# Shaping a nanobody to an ABC transporter ATP-binding protein

A surface that mixes hydrocarbon, exposed backbone and charged side chains poses a chemical problem: a binder must cover the greasy parts without stranding the polar groups between them. The site considered here, on the ATP-binding protein of a Butyrivibrio ABC transporter, is such a surface. All structures and effects on binding described below come from computation, not experiment.

Target sequence: MIKLNNLTVAYNDNTVISDLTYEFAKGSTAITGSSGIGKTSLINAILSLVPYKGTIESDEKYSVVFQEDRLCPYLTAFKNVRLVCNDKDKITDGFAAMGLSDCMNEKVISLSGGMKRRVAILRAVLADYTTIIMDEPFKGLDADTRLSVMNYVKKMTSGKSVLLVTHDLSEAGFFNCNILNL

Starting nanobody: QVQLQESGGGLVQAGGSLRLSCAASGSIFDFYWYGWYRQAPGKEREFVAGIGRSGRTNYADSVKGRFTISRDNAKNTVYLQMNSLKPEDTAVYYCAVRDLLRPFRASGSPGSMDYWGQGTQVTVSS

Here is the predicted structure of the unmutated complex.
Amino acid sequence: MIKLNNLTVAYNDNTVISDLTYEFAKGSTAITGSSGIGKTSLINAILSLVPYKGTIESDEKYSVVFQEDRLCPYLTAFKNVRLVCNDKDKITDGFAAMGLSDCMNEKVISLSGGMKRRVAILRAVLADYTTIIMDEPFKGLDADTRLSVMNYVKKMTSGKSVLLVTHDLSEAGFFNCNILNL
Amino acid sequence: QVQLQESGGGLVQAGGSLRLSCAASGSIFDFYWYGWYRQAPGKEREFVAGIGRSGRTNYADSVKGRFTISRDNAKNTVYLQMNSLKPEDTAVYYCAVRDLLRPFRASGSPGSMDYWGQGTQVTVSS
């Protein structure tokens, strides 16, 4: 459970979140709205990465899919996932589910952007967490790939809390999200 | 294994300047956030300055205008330029980083860091 009390986030004189009170119950919540910086700033405040006024109460262990993939470029795709998961069979099954079996032993620096994105998602979902936060995780994936990835993510996040930043309400529906519109 | 080594501390008279450096080794990726913290005898560790991957900086009110944080990504090094030093700035200064590769718990303002240095003593005499 994550509880925001009168949360305000500002950069110098530019307020991007003003006096927000909200409780993220267990389960899935979609964070929506037209302001990209507001949604990203909320995530960063929840993660204690930026200063804020008000309080955030949480006992969650976070795994995160940021807008940037944050992969280790000189490790293989497989080794990137090994940083957070010790079950080699689970990792191999995950690469297959992501359509990445043929490249899992390639260094991340040689992968396409869409392949890097899927490796980043896989690493985050296979980690040991109570809440996963995903910032537009499926943006830029073609429709068939997106559906496959979303199905896998829904399976692997079963029993976990999910915070999904998205502008696509069909994604929110797919994960059966409560809606927080910013 | 990530290791952080601070350097540049020492004894300086009030009004003087020091430049602290923190070199990171064993890193396989750029860290998301670098911070400087300090701890005076008998006090809790406090935030001094931070710099994010984009270069955005943040300072504690007590040092704003006197201290400047900067980073050199090619060297995996963060710096703290400390000017107009006061006896109240006397403390052990620690650098800290956050890599965000592994799951973590977030708590409060920016103080949940992944790795900490050993610290360097700064002493400002009157």

Residues are numbered sequentially along each chain, not by an antibody scheme. Of the nanobody's three binding loops, CDR1 initially lies near target R70 and C72, CDR2 meets target Y11 and P51, and CDR3 runs across target L47 and L49 to the strand bearing K61 and Y62. Each variant is built on, and compared with, the best design so far, called the template.

## CDR1 and CDR3

The first substitution, D30R, sends predicted affinity down. Binder D30, in CDR1, has no lasting contact with the target, and the arginine variant cannot be placed reliably. The change reverses a charge, but the contacts do not explain the loss. The starting design remains the template.

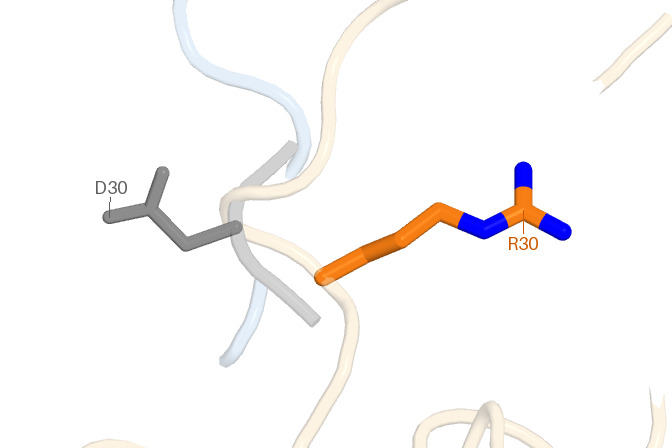
D30R is overlaid on the earlier pose with no target residue near enough to draw; close-ups show old side chains in gray, new ones in orange and target residues in blue. These views use one predicted model apiece and draw its polar contacts as dashes; some don't hold up in repeat predictions, and the text doesn't count them.

Swapping in R98K, R102A and F104H is expected to leave the nanobody a far weaker binder. In the template's CDR3, R98 hydrogen-bonds to the backbone of target L47, R102 grazes target L83 and V84, and F104 rests on target L47 while pairing its backbone with target Y62. The variant yields no trustworthy pose and is dropped. Lysine may miss arginine's hydrogen bond, and histidine may be too polar for a leucine surface, but the three effects cannot be separated.

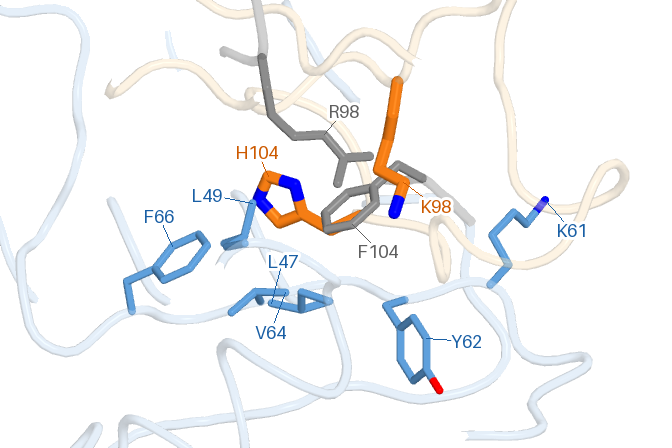
F104H and R98K are shown with target L47, L49, K61, Y62, V64 and F66.

Following I28L, the complex shows essentially unchanged predicted binding. In CDR1, I28 lies against target C72 and L83; its isomer leucine loses both contacts, while binder F47 gains one with target P51. Either the changes offset each other or this packing matters little. The template keeps I28.

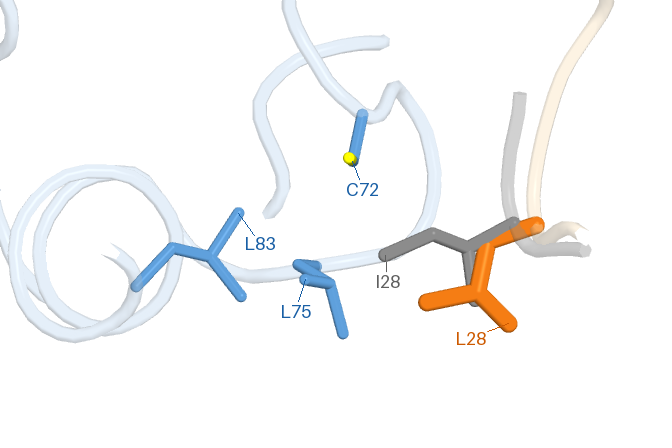
I28L is shown with target C72, L75 and L83.

Under W33I, L100V and P110Q, the modelled interaction is largely undisturbed. Binder I33 settles on target L49, which tryptophan only brushes, while the shorter V100 keeps target F66 but loses L49. Binder position 110 makes no steady contact either way. Elsewhere, binder F31 gains target R70 and C72 as binder Y32 and I28 lose them. Packing seems to be redistributed without net gain, and none of the three is kept.

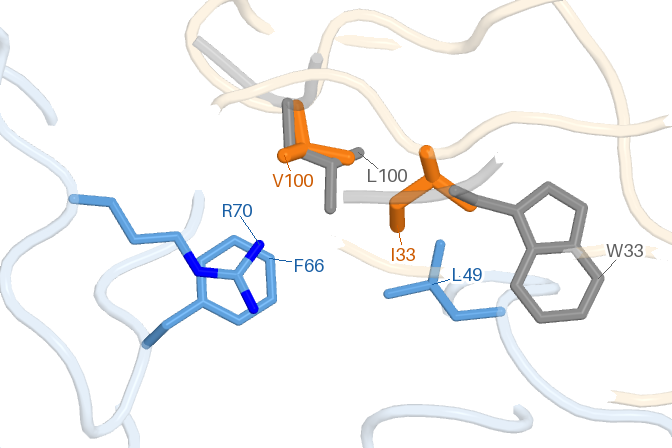
L100V and W33I are shown with target L49, F66 and R70.

## CDR2 and the neighbouring loops

For the N58Y variant, the computed affinity improves. In CDR2, N58 touches target P51, whereas tyrosine lies against target Y11 and V50. A broad aromatic ring plausibly covers these nonpolar side chains better than a small amide can. Binder W33 and F47 also gain packing on target V50 and P51, respectively, and binder K64 forms a salt bridge with target D13. This variant becomes the template.

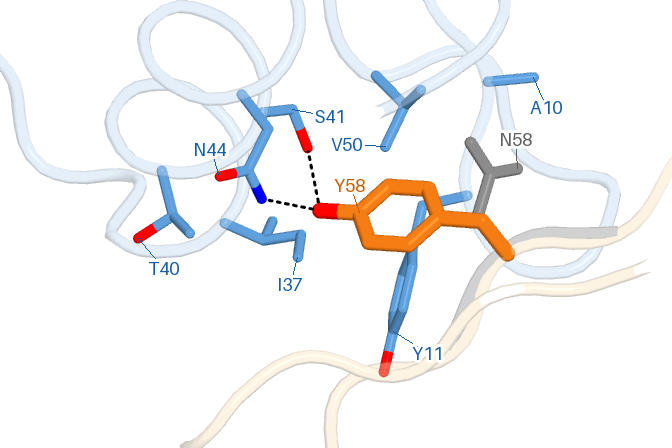
N58Y is shown near target Y11, N44 and V50, with the old binder overlaid on the new pose.

With Y58K, L101W and S107A, the complex is predicted to form far less readily, and no reliable pose emerges. Lysine removes the ring that covers target Y11 and V50. Tryptophan adds bulk where binder L101 only skims target R70, V84 and R123, and alanine removes a hydroxyl from S107, whose backbone bonds to target S48. Any of these could contribute, and all are discarded.

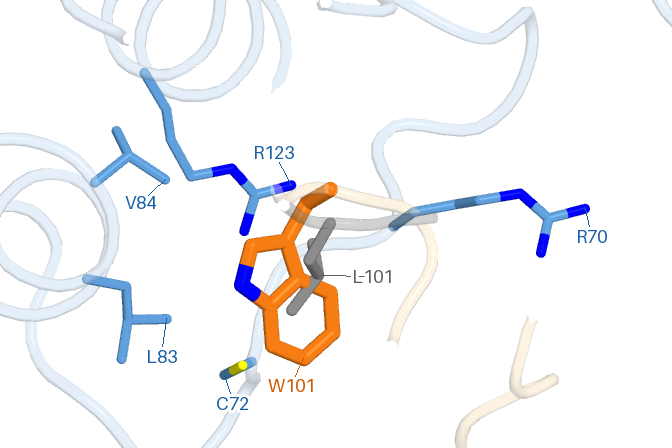
L101W is shown with target R70, C72, L83, V84 and R123.

G52S leaves predicted affinity about flat. Neither glycine nor serine at this CDR2 position holds a contact with the target, so the added hydroxyl apparently has little to offer or disturb. The template keeps glycine.

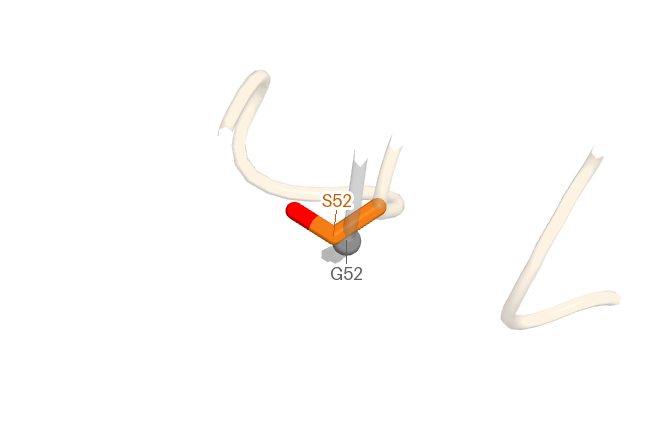
G52S is shown with no target residue close enough to draw.

Swapping in W33M is expected to make the nanobody a weaker binder. In this template, W33 of CDR1 spans target L49 and V50. Methionine reaches only L49, and binder S109 also loses its contact with target Y52. A flexible chain probably cannot match the coverage of the flat indole. The earlier variant containing I33 is consistent with this reading, since tryptophan in that template has no V50 contact to lose. W33 stays.

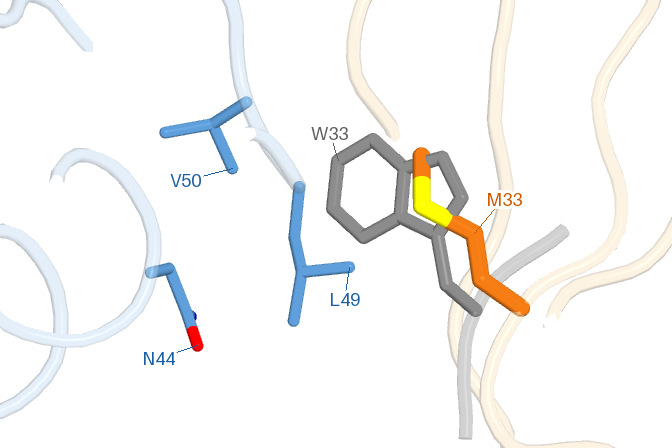
W33M is shown with target N44, L49 and V50.

## CDR3 and the patch around target Y11

Following R102L, the modelled complex shows impaired binding. Binder R102 lightly touches target Y62, L83 and V84. Leucine sits more firmly on L83, while binder S109 loses target Y52. These contacts do not fully explain the decline, although the position may prefer a long side chain with a charged, water-compatible tip. Arginine is retained.

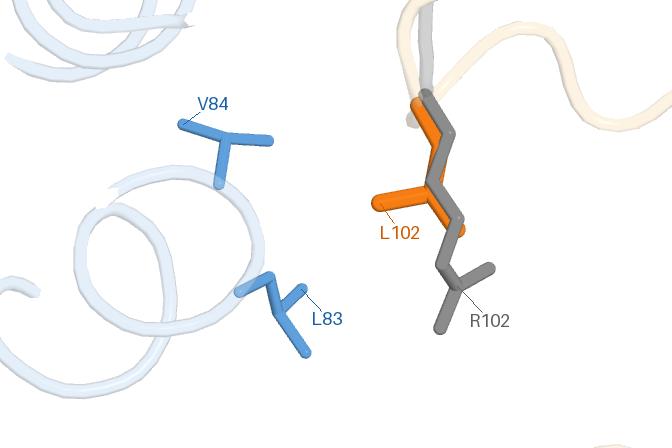
R102L is shown with target L83 and V84.

Owing to R56Y, S107G and G108F together, the predicted interaction is reinforced, and the pose shifts. Binder R56 contacts target Y11 and I37 and hydrogen-bonds to T40; tyrosine instead covers target Y11, V50 and P51, a nonpolar patch suited to a ring. In CDR3, G107 preserves the backbone hydrogen bond to target S48, while F108 trades its own for packing on that serine.

Binder W33 and Y58 gain hydrogen bonds to the backbone of target S48, and binder F31 meets target R70, although binder D30 and Y32 lose contacts. No single substitution can take the credit, and all three pass into the new template.

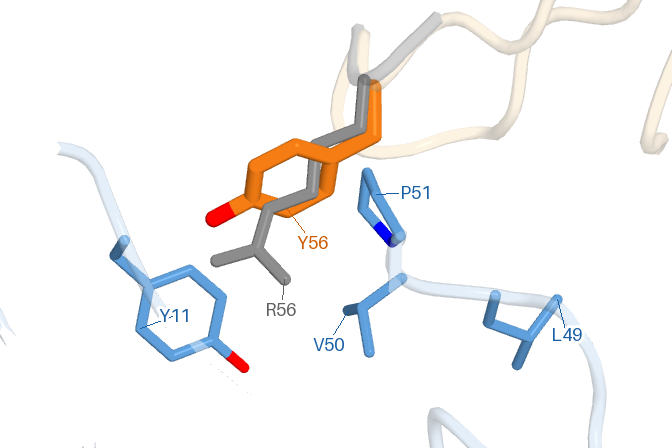
R56Y is shown with target Y11, L49, V50 and P51, with the old binder overlaid on the new pose.

For the R105D variant, the computed affinity declines sharply. In CDR3, R105 donates a hydrogen bond to the backbone of target D59 and lies along target K61. The aspartate variant has no dependable pose. Its short side chain cannot donate that bond, and its negative charge is probably unwelcome near target D59 and E60. The template keeps R105.

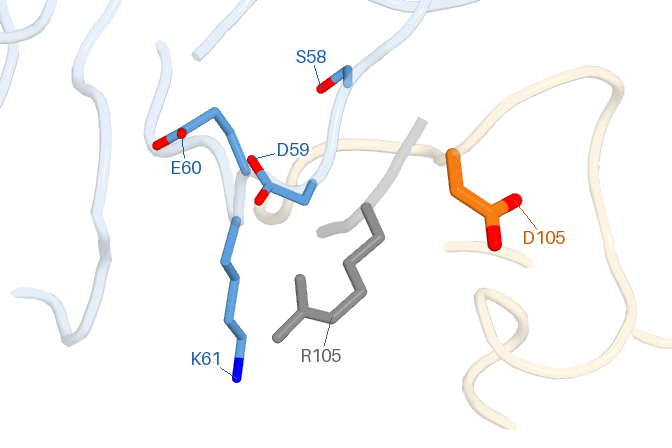
R105D is overlaid on the earlier pose beside target S58, D59, E60 and K61.

With Y56H, G107A and F108N, the complex is expected to form far less readily. Binder H56 keeps target Y11 and reaches I37 but gives up V50 and P51. Binder A107 retains the backbone bond to target S48, whereas N108 leaves that serine and only grazes target Y52 and I56. The pose shifts, and binder D30 and Y32 regain contacts while W33 and Y58 lose their bonds to target S48. Much of the earlier rearrangement is thus undone, possibly because smaller, more polar residues replace two large rings. The template is unchanged.

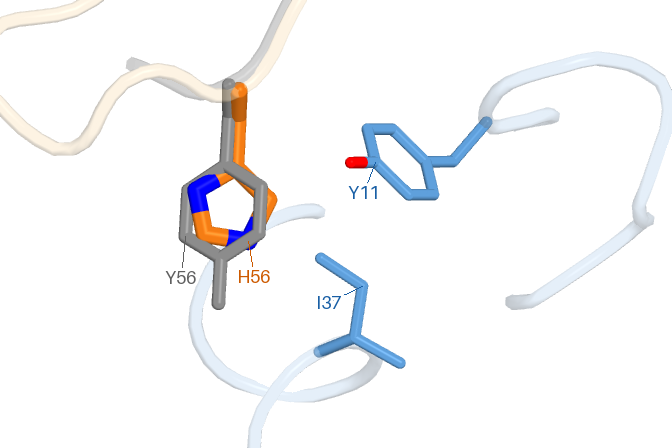
Y56H is shown with target Y11 and I37, with the old binder overlaid on the new pose.

## The surface around target L47, R70 and L83

R98L sends predicted affinity steeply down. In this template, binder R98 only brushes target L47 and S48, yet the leucine variant cannot be placed with confidence. Such light contacts do not account for so large a loss. Arginine may instead support the shape of CDR3, which would also fit the poor result of the variant containing R98K. R98 stays.

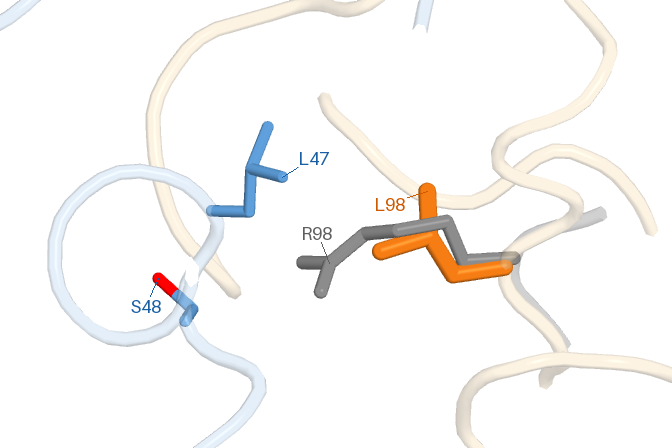
R98L is overlaid on the earlier pose beside target L47 and S48.

Swapping in R102K is predicted to leave the nanobody about as good a binder. Here binder R102 hydrogen-bonds to the backbone of target L83 and rests on V84. Lysine lies against both without that bond, and binder W33 loses its bond to target S48. Set beside the leucine result, this suggests that length and positive charge matter more here than the particular hydrogen bond. The template keeps arginine.

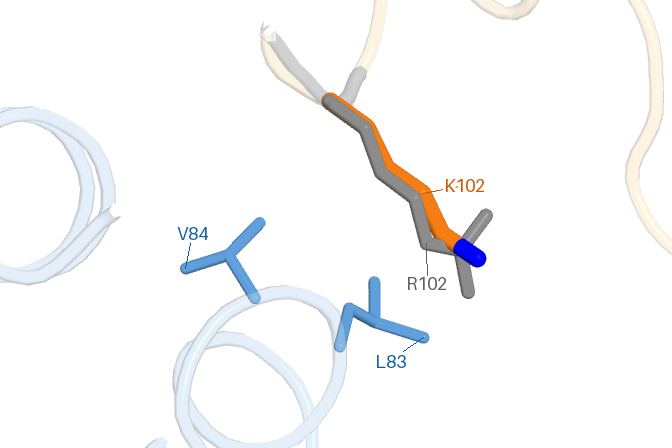
R102K is shown with target L83 and V84.

Following R53P, the complex shows greatly improved predicted binding. In CDR2, R53 holds a positive charge close to target R70. Proline removes that pairing and makes only glancing contact with target L49. Binder F31 gains target F66, while binder Y58 loses a hydrogen bond to the backbone of target L49. Relief of repulsion is the likeliest explanation, although proline may also stiffen the loop. The substitution is kept.

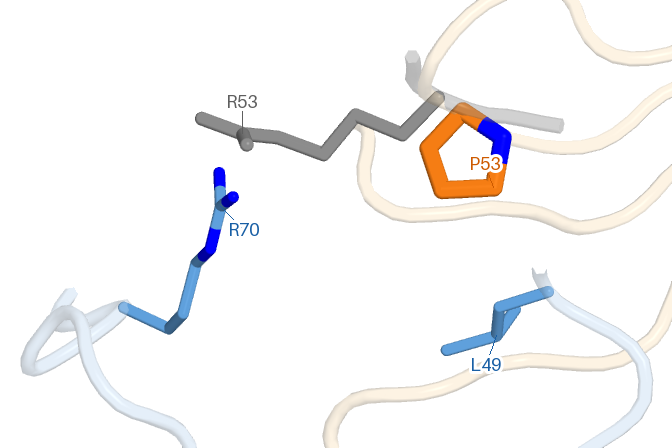
R53P is shown with target L49 and R70.

## The whole interface

The best design carries R53P, R56Y, N58Y, S107G and G108F. It has a confidently modelled interface and is predicted to bind far better than the starting nanobody.

Final sequence: QVQLQESGGGLVQAGGSLRLSCAASGSIFDFYWYGWYRQAPGKEREFVAGIGPSGYTYYADSVKGRFTISRDNAKNTVYLQMNSLKPEDTAVYYCAVRDLLRPFRAGFSPGSMDYWGQGTQVTVSS

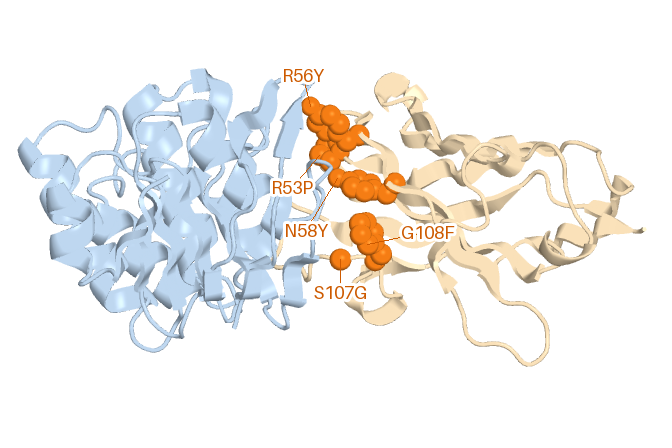
The final complex is shown with the target in pale blue, the binder in pale orange and the side chains that differ from the start as orange spheres.

The predictions favor large aromatic side chains around the target's S48 to P51 loop: binder Y56 and Y58 for packing, and W33 and Y58 for hydrogen bonds to its backbone. Binder G107 and F108 belong to this arrangement, though neither is tested alone. Nonpolar binder residues F29, F31, L100 and L101 cover target C72, F66, R70 and L49. Binder P103 to A106 follow the target strand, with F104 pairing with target Y62 and R105 donating a hydrogen bond to the backbone of target D59.

They also favor arginine at binder position 98, a long cationic side chain at 102 and proline at 53. The things to avoid are positive charge facing target R70, an acid at binder position 105, smaller residues in place of the rings covering target V50, and leucine in place of binder R98 or R102, however lightly those arginines appear to touch the target.